Tuning a nanobody against archaeal ribosomal protein eS17

The target is eS17, a protein of the small ribosomal subunit in Archaea. The site of interest combines helical surface, where hydrophobic side chains lie among positively charged ones, with a neighbouring loop.

Target sequence: MGKVRPRLVKRAAEQMVEKHPAKFSEEFGNNKKSVSALLEVPSKRVRNMIAGYTTRLVKQDKRKQQ

Starting nanobody, 124 residues: QVQLQESGGGLVQAGGSLKLSCTASGLTVILNPMGWFRQIARKKREFVASIIVLLDSTNYLDSVKGRFIISRDDAKNTLYLQMNSLKPEDTAVYYCAAIRALSDSTDESDFKYWGQGTQVTVSS

The two are predicted to dock like this:
Amino acid sequence: MGKVRPRLVKRAAEQMVEKHPAKFSEEFGNNKKSVSALLEVPSKRVRNMIAGYTTRLVKQDKRKQQ
Amino acid sequence: QVQLQESGGGLVQAGGSLKLSCTASGLTVILNPMGWFRQIARKKREFVASIIVLLDSTNYLDSVKGRFIISRDDAKNTLYLQMNSLKPEDTAVYYCAAIRALSDSTDESDFKYWGQGTQVTVSS
């Protein structure tokens, strides 16, 4: 429980955006709130890591949609 | 707010099969570690199987390995336990359980959410 592997952070972000696309946007502040609503995390650092990755994923998805 | 509802229990003869289901709300089977535990009459509740989708990890009690298969249906947010080659000693109340937090734990004490259980009875 104490250490969170980077792969776990990445996979959680990917699944959150895939399964709850309406809860995530290009705005990091919104995404921090959405991560906390979906999952308990051990620290603010882990929450921010997940939120940062979700933000990156949304920006990538938006560019692909044109 | 978290709800876990088991189904699929019943009476079956030794050597038979059953498939248990656990429908979840308030959490997701993809994000949250999920497991099956059983309470055999007059014994301590014991771990049966777990799945951590984020880690591609499954774990089984040694005595059920090769006979029981844990799985899930992501679209239905449902966890399964396929029980084959059932023996009378598998008779128990089976519980679905979950950890709502980001975790790689299989310890029973970390599972905070539990269903009401479903009875499985294996006759000889």
């Amino acid at each position: 429980m104490g250490k969170v592997r980077p792969r776990l952070v990445k996979r959680a972000a990917e699944q959150m955006v895939e399964k709850h696309p309406a809860k995530f946007s290009e705005e990091f502040g919104n995404n921090k709130k959405s991560v906390s609503a979906l999952l308990e995390v051990p620290s603010k650092r882990v929450r921010n890591m997940i939120a940062g990755y979700t933000t990156r994923l949304v920006k990538q998805d938006k560019r692909k949609q044109q | 707010q978290v709800q876990l509802q088991e189904s699929g229990g019943g009476l079956v003869q030794a050597g038979g099969s059953l498939k248990l289901s656990c429908t979840a709300s308030g959490l997701t089977v993809i994000l949250n570690p999920m497991g099956w535990f059983r309470q055999i009459a007059r014994k301590k509740r014991e771990f049966v199987a777990s799945i951590i989708v984020l880690l591609d990890s499954t774990n089984y009690l040694d005595s059920v390995k090769g006979r029981f298969i844990i799985s899930r249906d992501d679209a239905k947010n449902t966890l399964y336990l396929q029980m084959n080659s059932l023996k009378p000693e598998d008779t128990a109340v089976y519980y679905c359980a979950a950890i709502r937090a980001l975790s790689d734990s299989t310890d029973e004490s970390d599972f905070k959410y539990w269903g009401q259980g479903t009875q499985v009875t294996v006759s000889s």

Numbering runs sequentially along each chain, with no antibody scheme. Every structure and binding outcome here is computed, and none comes from an experiment.

At the start, the binder's CDR1 loop rests I30 and L31 on the target helix between A12 and K19. CDR2 sets L54 and L55 against target L8 and pairs D56 with target R11. CDR3 brings A101 and L102 to the loop around target E40. Each variant is built on the working design, the best so far, and compared with it.

What does T28D do to binding? Prediction: neutral. Binder T28, in CDR1, has no lasting contact with the target, while aspartate forms a salt bridge with target K19. An exposed charge pair may gain little over contact with water, and the starting design stays.

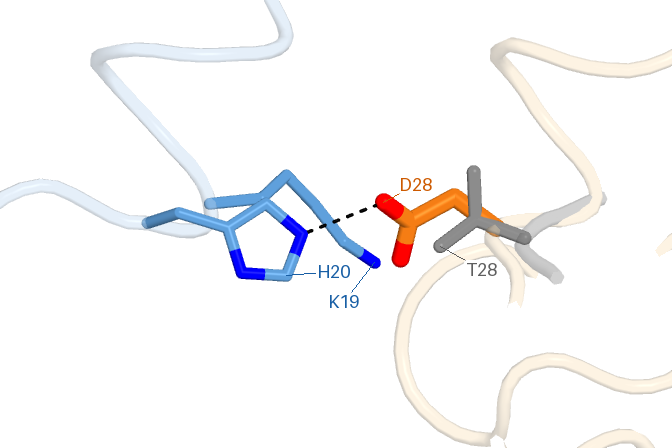
T28D beside target K19 and H20, with the old side chain gray, the new one orange and the target's residues blue. Only one of the repeated predictions is pictured each time, with dashes for its possible hydrogen bonds; a bond that most other predictions lack is treated as absent in the text.

What's the call on L54H: keep, cut or indifferent? Prediction: cut, as binding worsens. This CDR2 leucine lies against target L8, R11 and A12 and makes a backbone hydrogen bond to R11. With histidine, the binder cannot be placed reliably. A polar ring is probably a poor substitute on this largely nonpolar patch.

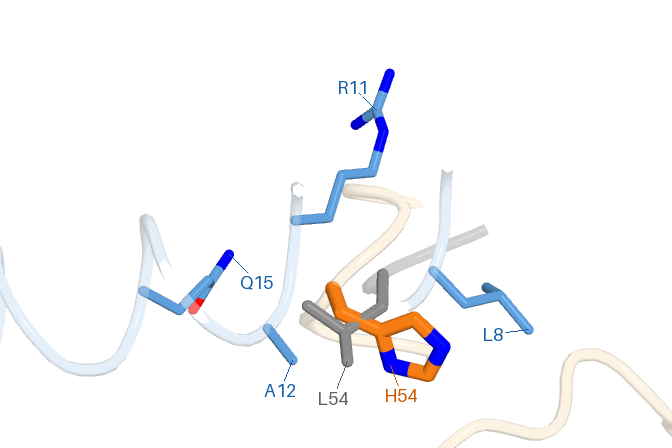
L54H with target L8, R11, A12 and Q15.

Does A101I improve binding? Prediction: yes. Alanine in CDR3 touches only target E40, whereas isoleucine extends along E40, V41 and P42, plausibly burying more of the loop. Binder D104 also settles against target R5, while binder L102 leaves target V4. A101I enters the working design.

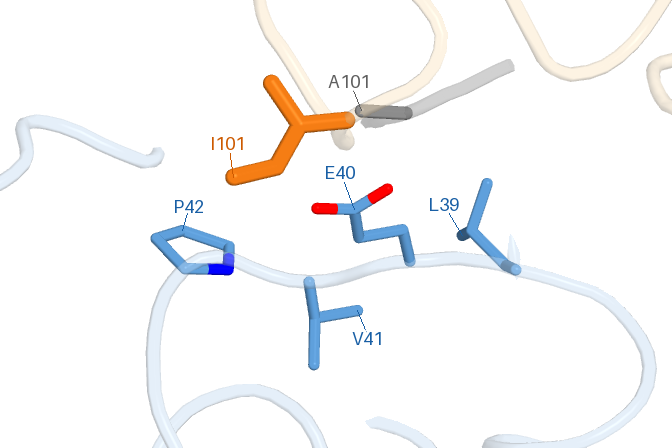
A101I with target L39, E40, V41 and P42.

What's the effect of L31I? Prediction: strongly negative. In CDR1, leucine touches target A12, M16 and L39, and isoleucine trades A12 for Q15. Binder T28, N32 and V53 gain hydrogen bonds, but binder L54 loses its contacts with target L8 and Q15 and its hydrogen bond to R11. Branching nearer the backbone may, in this setting, disturb how CDR2 sits. Leucine stays.

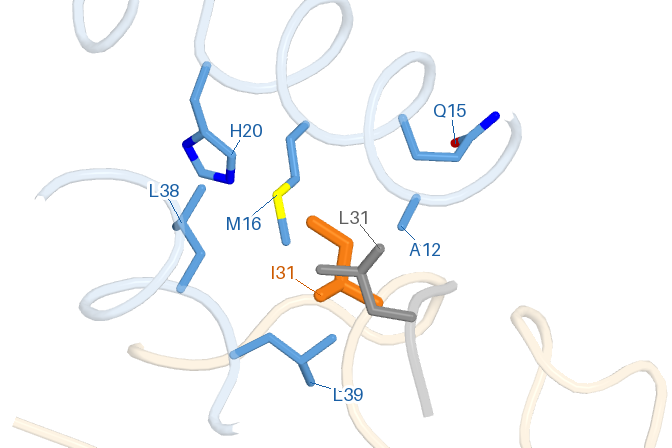
L31I among target A12, Q15, M16 and L39.

Keep, cut or indifferent on R100A? Prediction: cut, as binding is far worse. Binder R100, in CDR3, forms a salt bridge with target E40. Alanine has neither the charge nor the reach, and the variant has no dependable modelled position. The arginine likely helps hold CDR3 on the target loop.

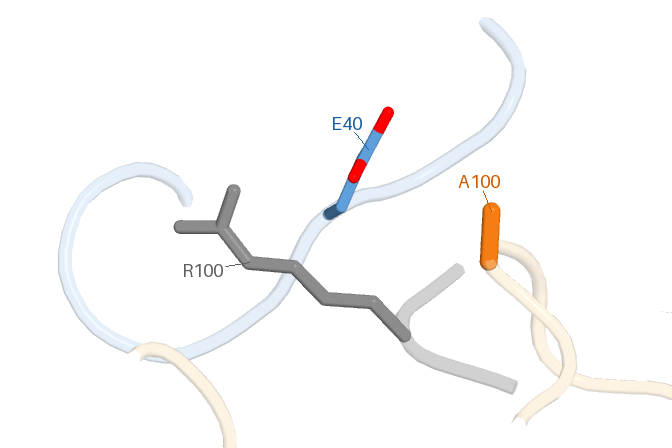
R100A with target E40.

Does L55Y/L102M improve binding? Prediction: no, it makes binding much worse. Tyrosine in CDR2 keeps leucine's contact with target L8. Methionine in CDR3 keeps target L8, L39 and the backbone hydrogen bond with E40, but exchanges V41 for V4. Elsewhere, binder L31 and L54 lose packing on the helix. The longer side chains may unsettle their neighbours, though neither can be blamed alone.

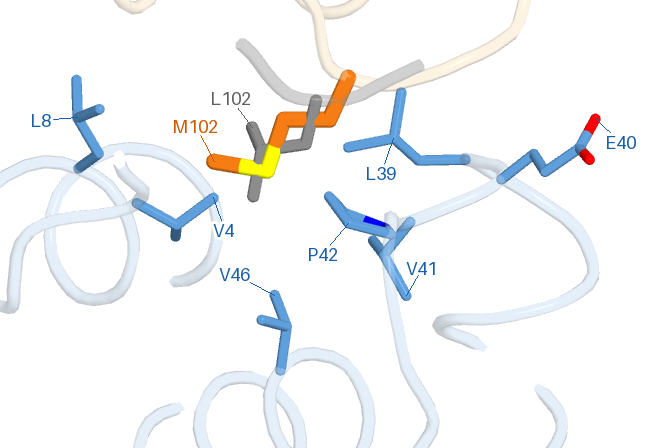
L102M with target V4, L8, L39, E40 and V41.

How does D56T/I101R affect binding? Prediction: negative. Binder D56 makes salt bridges with target R7 and R11, which threonine reduces to a hydrogen bond with R11. Arginine at binder position 101 retains target E40 but lets go of V41 and P42. Lost charge pairing, lost packing or both could be responsible.

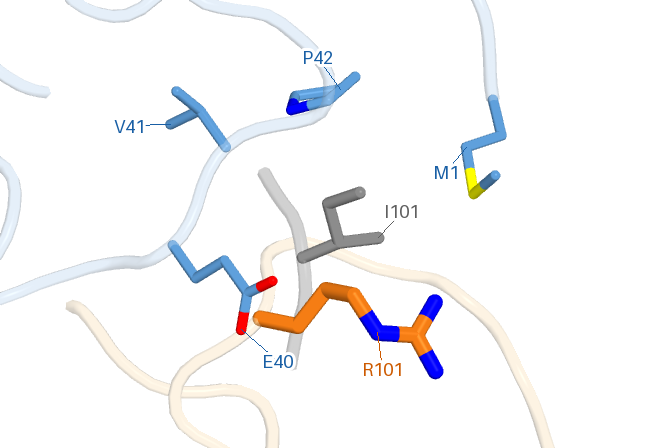
I101R with target M1, E40, V41 and P42.

What's the call on I101R alone? Prediction: cut, as binding worsens. Contact with target V41 and P42 again disappears, and binder R72 ends up near the like charge of target R11. This replacement is a setback even with binder D56 intact, perhaps because a flexible, charged side chain suits valine and proline poorly.

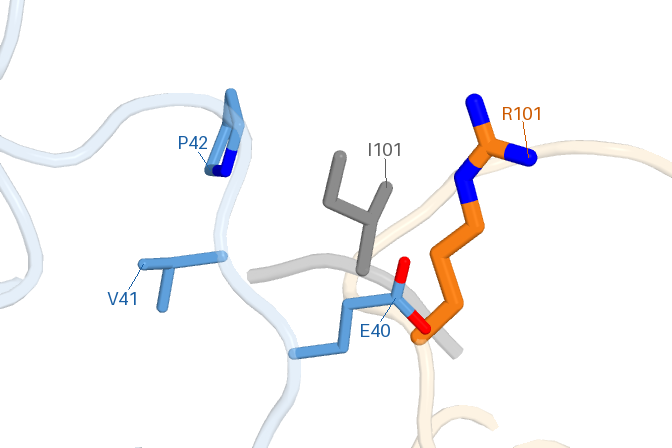
I101R with target E40, V41 and P42.

Does I101R/D104S improve binding? Prediction: no, it weakens it. Arginine once more touches only target E40, and serine in CDR3 gives up the aspartate's salt bridge and packing with target R5. New hydrogen bonds from binder R100 to the target backbone evidently do not compensate. Since I101R does worse by itself, the part D104S plays is unclear.

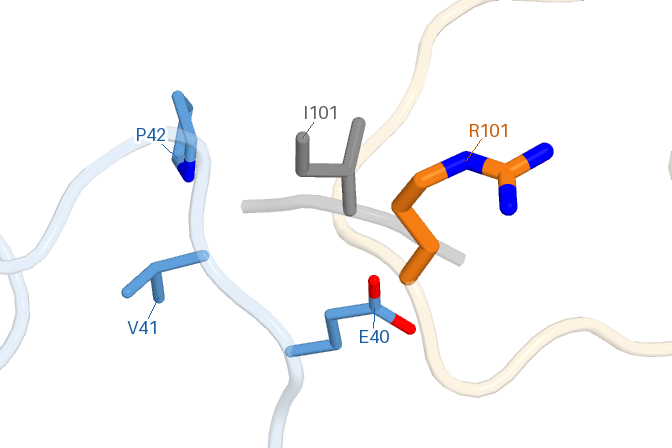
I101R alongside target E40, V41 and P42.

What's the effect of L55D/I101A? Prediction: strongly negative. The replaced binder residues touch target L8 and the target stretch from E40 to P42, respectively, and no trustworthy arrangement emerges without them. Alanine at 101 was compatible with the starting interface, so a charge beside hydrophobic L8 is a reasonable suspect, but the pair does not isolate it.

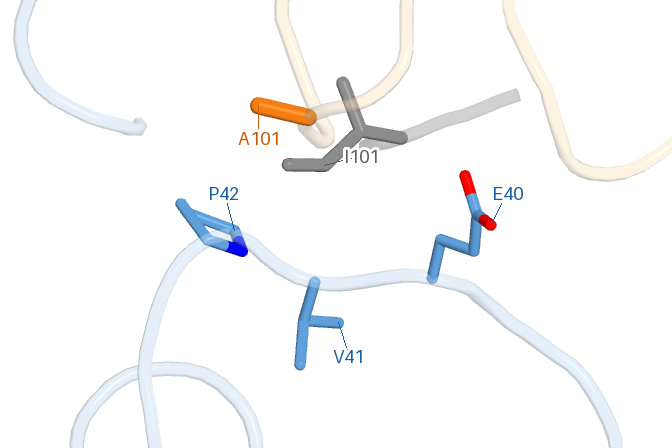
I101A with target E40, V41 and P42.

Keep, cut or indifferent on T28D, now with A101I present? Prediction: keep, as binding improves. Where threonine had no stable partner, aspartate now rests against target H20 and hydrogen bonds to it. Binder V53 and R100 gain backbone hydrogen bonds, while binder L31 and L54 shed some contacts. Meeting target H20 instead of K19 may explain the different result. The working design becomes T28D/A101I.

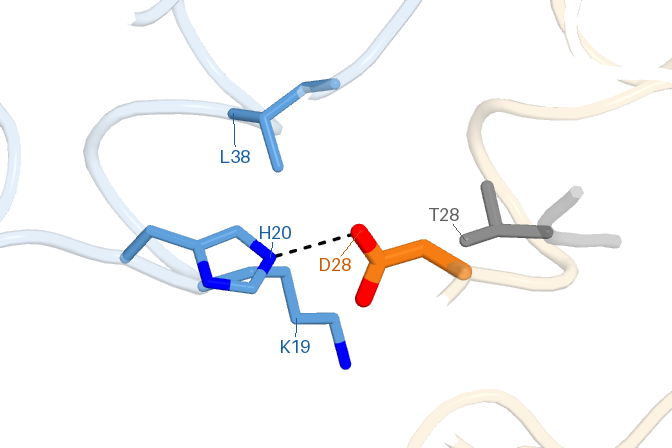
T28D with target K19, H20 and L38.

Does T58I improve binding? Prediction: no, it's roughly neutral. Neither threonine nor isoleucine at this CDR2 position consistently reaches the target, so the added hydrophobic surface presumably has nothing to cover. Threonine stays.

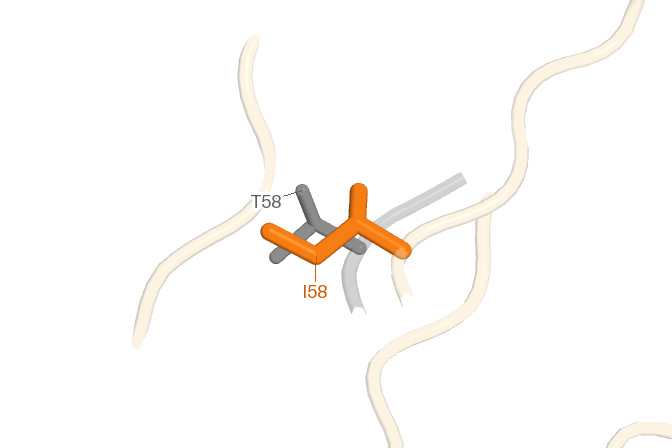
T58I, with no target residue near enough to draw.

What does L31I do in the T28D/A101I design? Prediction: the effect is positive. Here binder L31 touches only target M16, so isoleucine widens the contact to Q15, M16 and L39. Binder I30 gains target K19, although binder L54 again loses target L8. Earlier, leucine also held target A12 and L39, so it may have had more to lose before T28D arrived. L31I is carried forward.

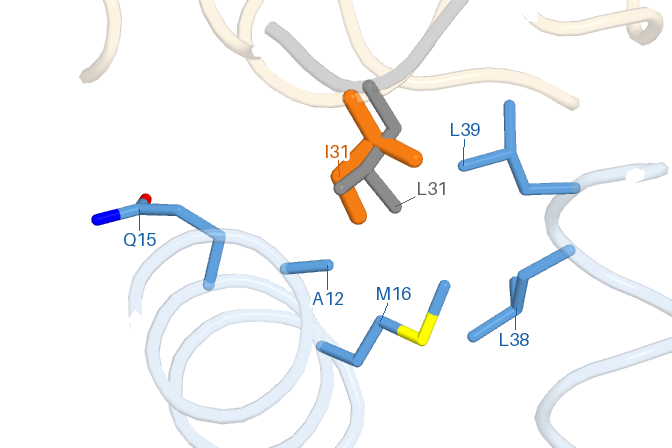
L31I with target A12, Q15, M16, L38 and L39.

What's the call on P33L? Prediction: cut, as binding falls sharply. This CDR1 proline only grazes target L39, yet with leucine the binder's placement becomes uncertain. So slight a contact does not explain the result. Proline's rigid backbone may shape the loop, or leucine may not fit.

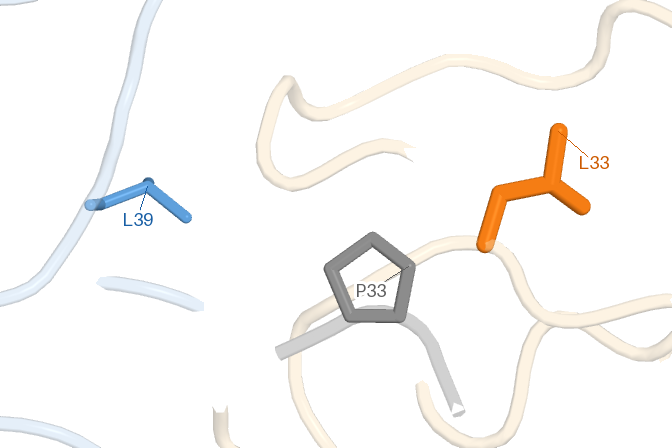
P33L with target L39.

Does L102Y improve binding? Prediction: no, it makes binding far worse. Binder L102 nestles against target L8 and L39 while its backbone hydrogen bonds with that of target E40. Tyrosine yields no convincing complex, possibly because its large ring and polar hydroxyl are hard to accommodate there.

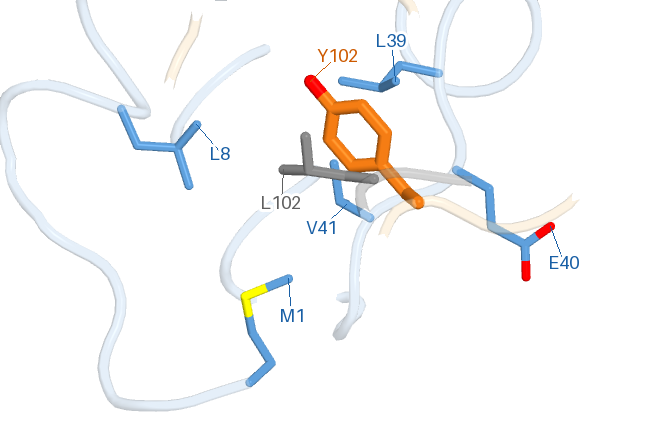
L102Y laid onto the earlier design's pose, with target M1, L8, L39, E40 and V41.

What's the effect of T58I with L31I in place? Prediction: neutral. Binder position 58 still makes no sustained contact with either side chain, and the working design is unchanged.

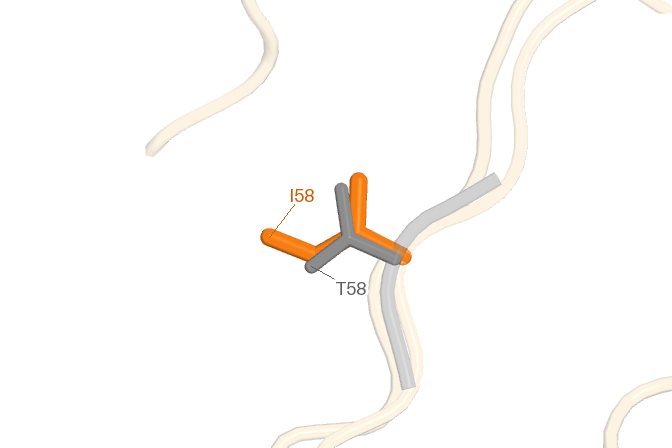
T58I, with no target residue close enough to show.

Keep, cut or indifferent on L102F? Prediction: cut, as binding worsens. Phenylalanine keeps leucine's contacts and adds target V4, V9, A12, V41, V46 and I50. However, the binder shifts: its D28 abandons target H20 for a salt bridge with K19, and its I30 loses K19. Making room for the ring seems to cost more elsewhere than the extra packing earns.

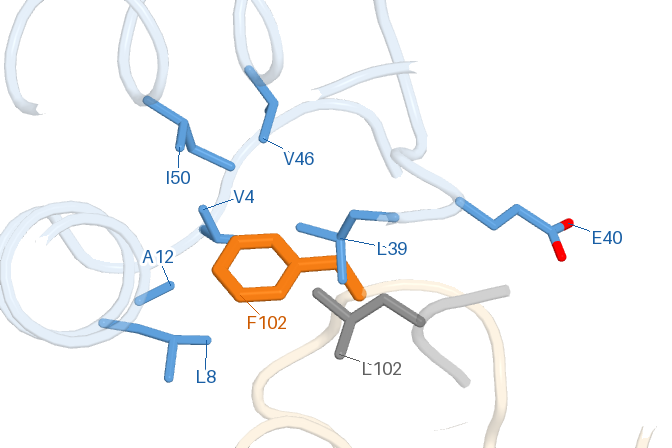
L102F among target V4, L8, A12, L39, E40, V46 and I50.

Does L55T/R100A improve binding? Prediction: no, it weakens it greatly. Binder L55 now just brushes target M1 and L8, whereas binder R100 hydrogen bonds to the backbone of target A37 and E40. The variant cannot be positioned with any certainty. That echoes R100A alone, which could account for the loss and leaves the effect of L55T unknown.

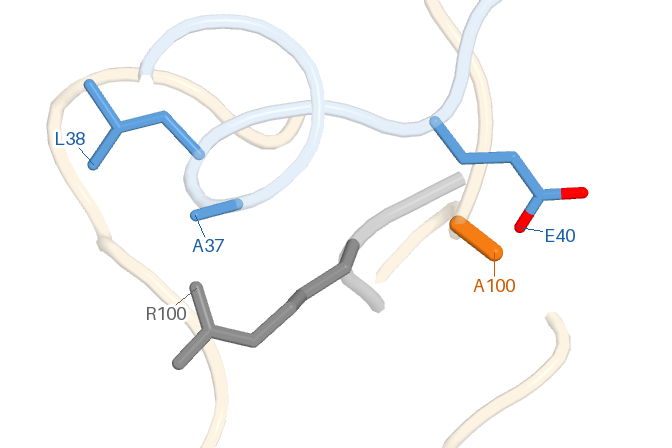
R100A with target A37, L38 and E40.

What does I99R/I101A do to binding? Prediction: positive. In CDR3, neither side chain at position 99 holds a steady contact, and position 101 touches only target E40 before and after. Isoleucine at 101 no longer reaches target V41 and P42 in the working design, so returning to alanine may cost little. The contacts do not explain the gain, and neither replacement can take sole credit. Both are kept.

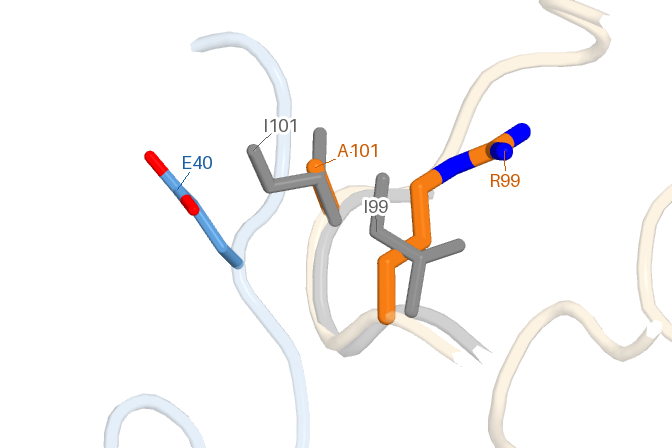
I99R/I101A with target E40.

That variant is the best overall, and it is predicted to bind far better than the start. With position 101 back to alanine, its net replacements are T28D/L31I/I99R, and its interface is modelled with confidence.

Final sequence: QVQLQESGGGLVQAGGSLKLSCTASGLDVIINPMGWFRQIARKKREFVASIIVLLDSTNYLDSVKGRFIISRDDAKNTLYLQMNSLKPEDTAVYYCAARRALSDSTDESDFKYWGQGTQVTVSS

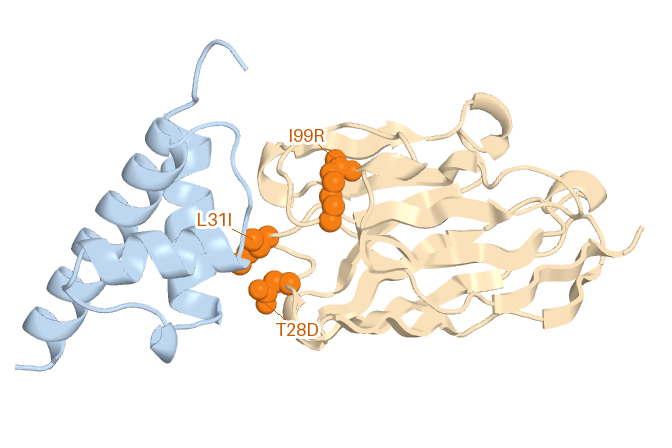
The whole final complex, with the target pale blue, the binder pale orange and the side chains that differ from the start as orange spheres.

So what does eS17 want from a binder? The predictions favor medium-sized aliphatic side chains at the centre: binder L54 on target L8, R11 and A12, binder L102 on target L8 and L39, and binder I31 on target Q15, M16 and L39, with binder I30 alongside. On the target loop they favor arginine at binder position 100, which hydrogen bonds to target A37, while the backbones of binder R100 and L102 pair with that of target E40.

Around this centre, the favored design places aspartates: binder D28 at target H20, binder D56 at target R7 and R11, and framework D74 at target K19. Some preferences depend on context. T28D helps only once A101I is present, L31I only after T28D, and alanine at 101 comes out ahead only in the variant that also carries I99R.

In the binder, the predictions argue against histidine at 54, aromatic rings at 102, arginine at 101, alanine at 100 and leucine in place of P33. They favor side chains that let all three loops sit on the target together over those that simply touch more of it.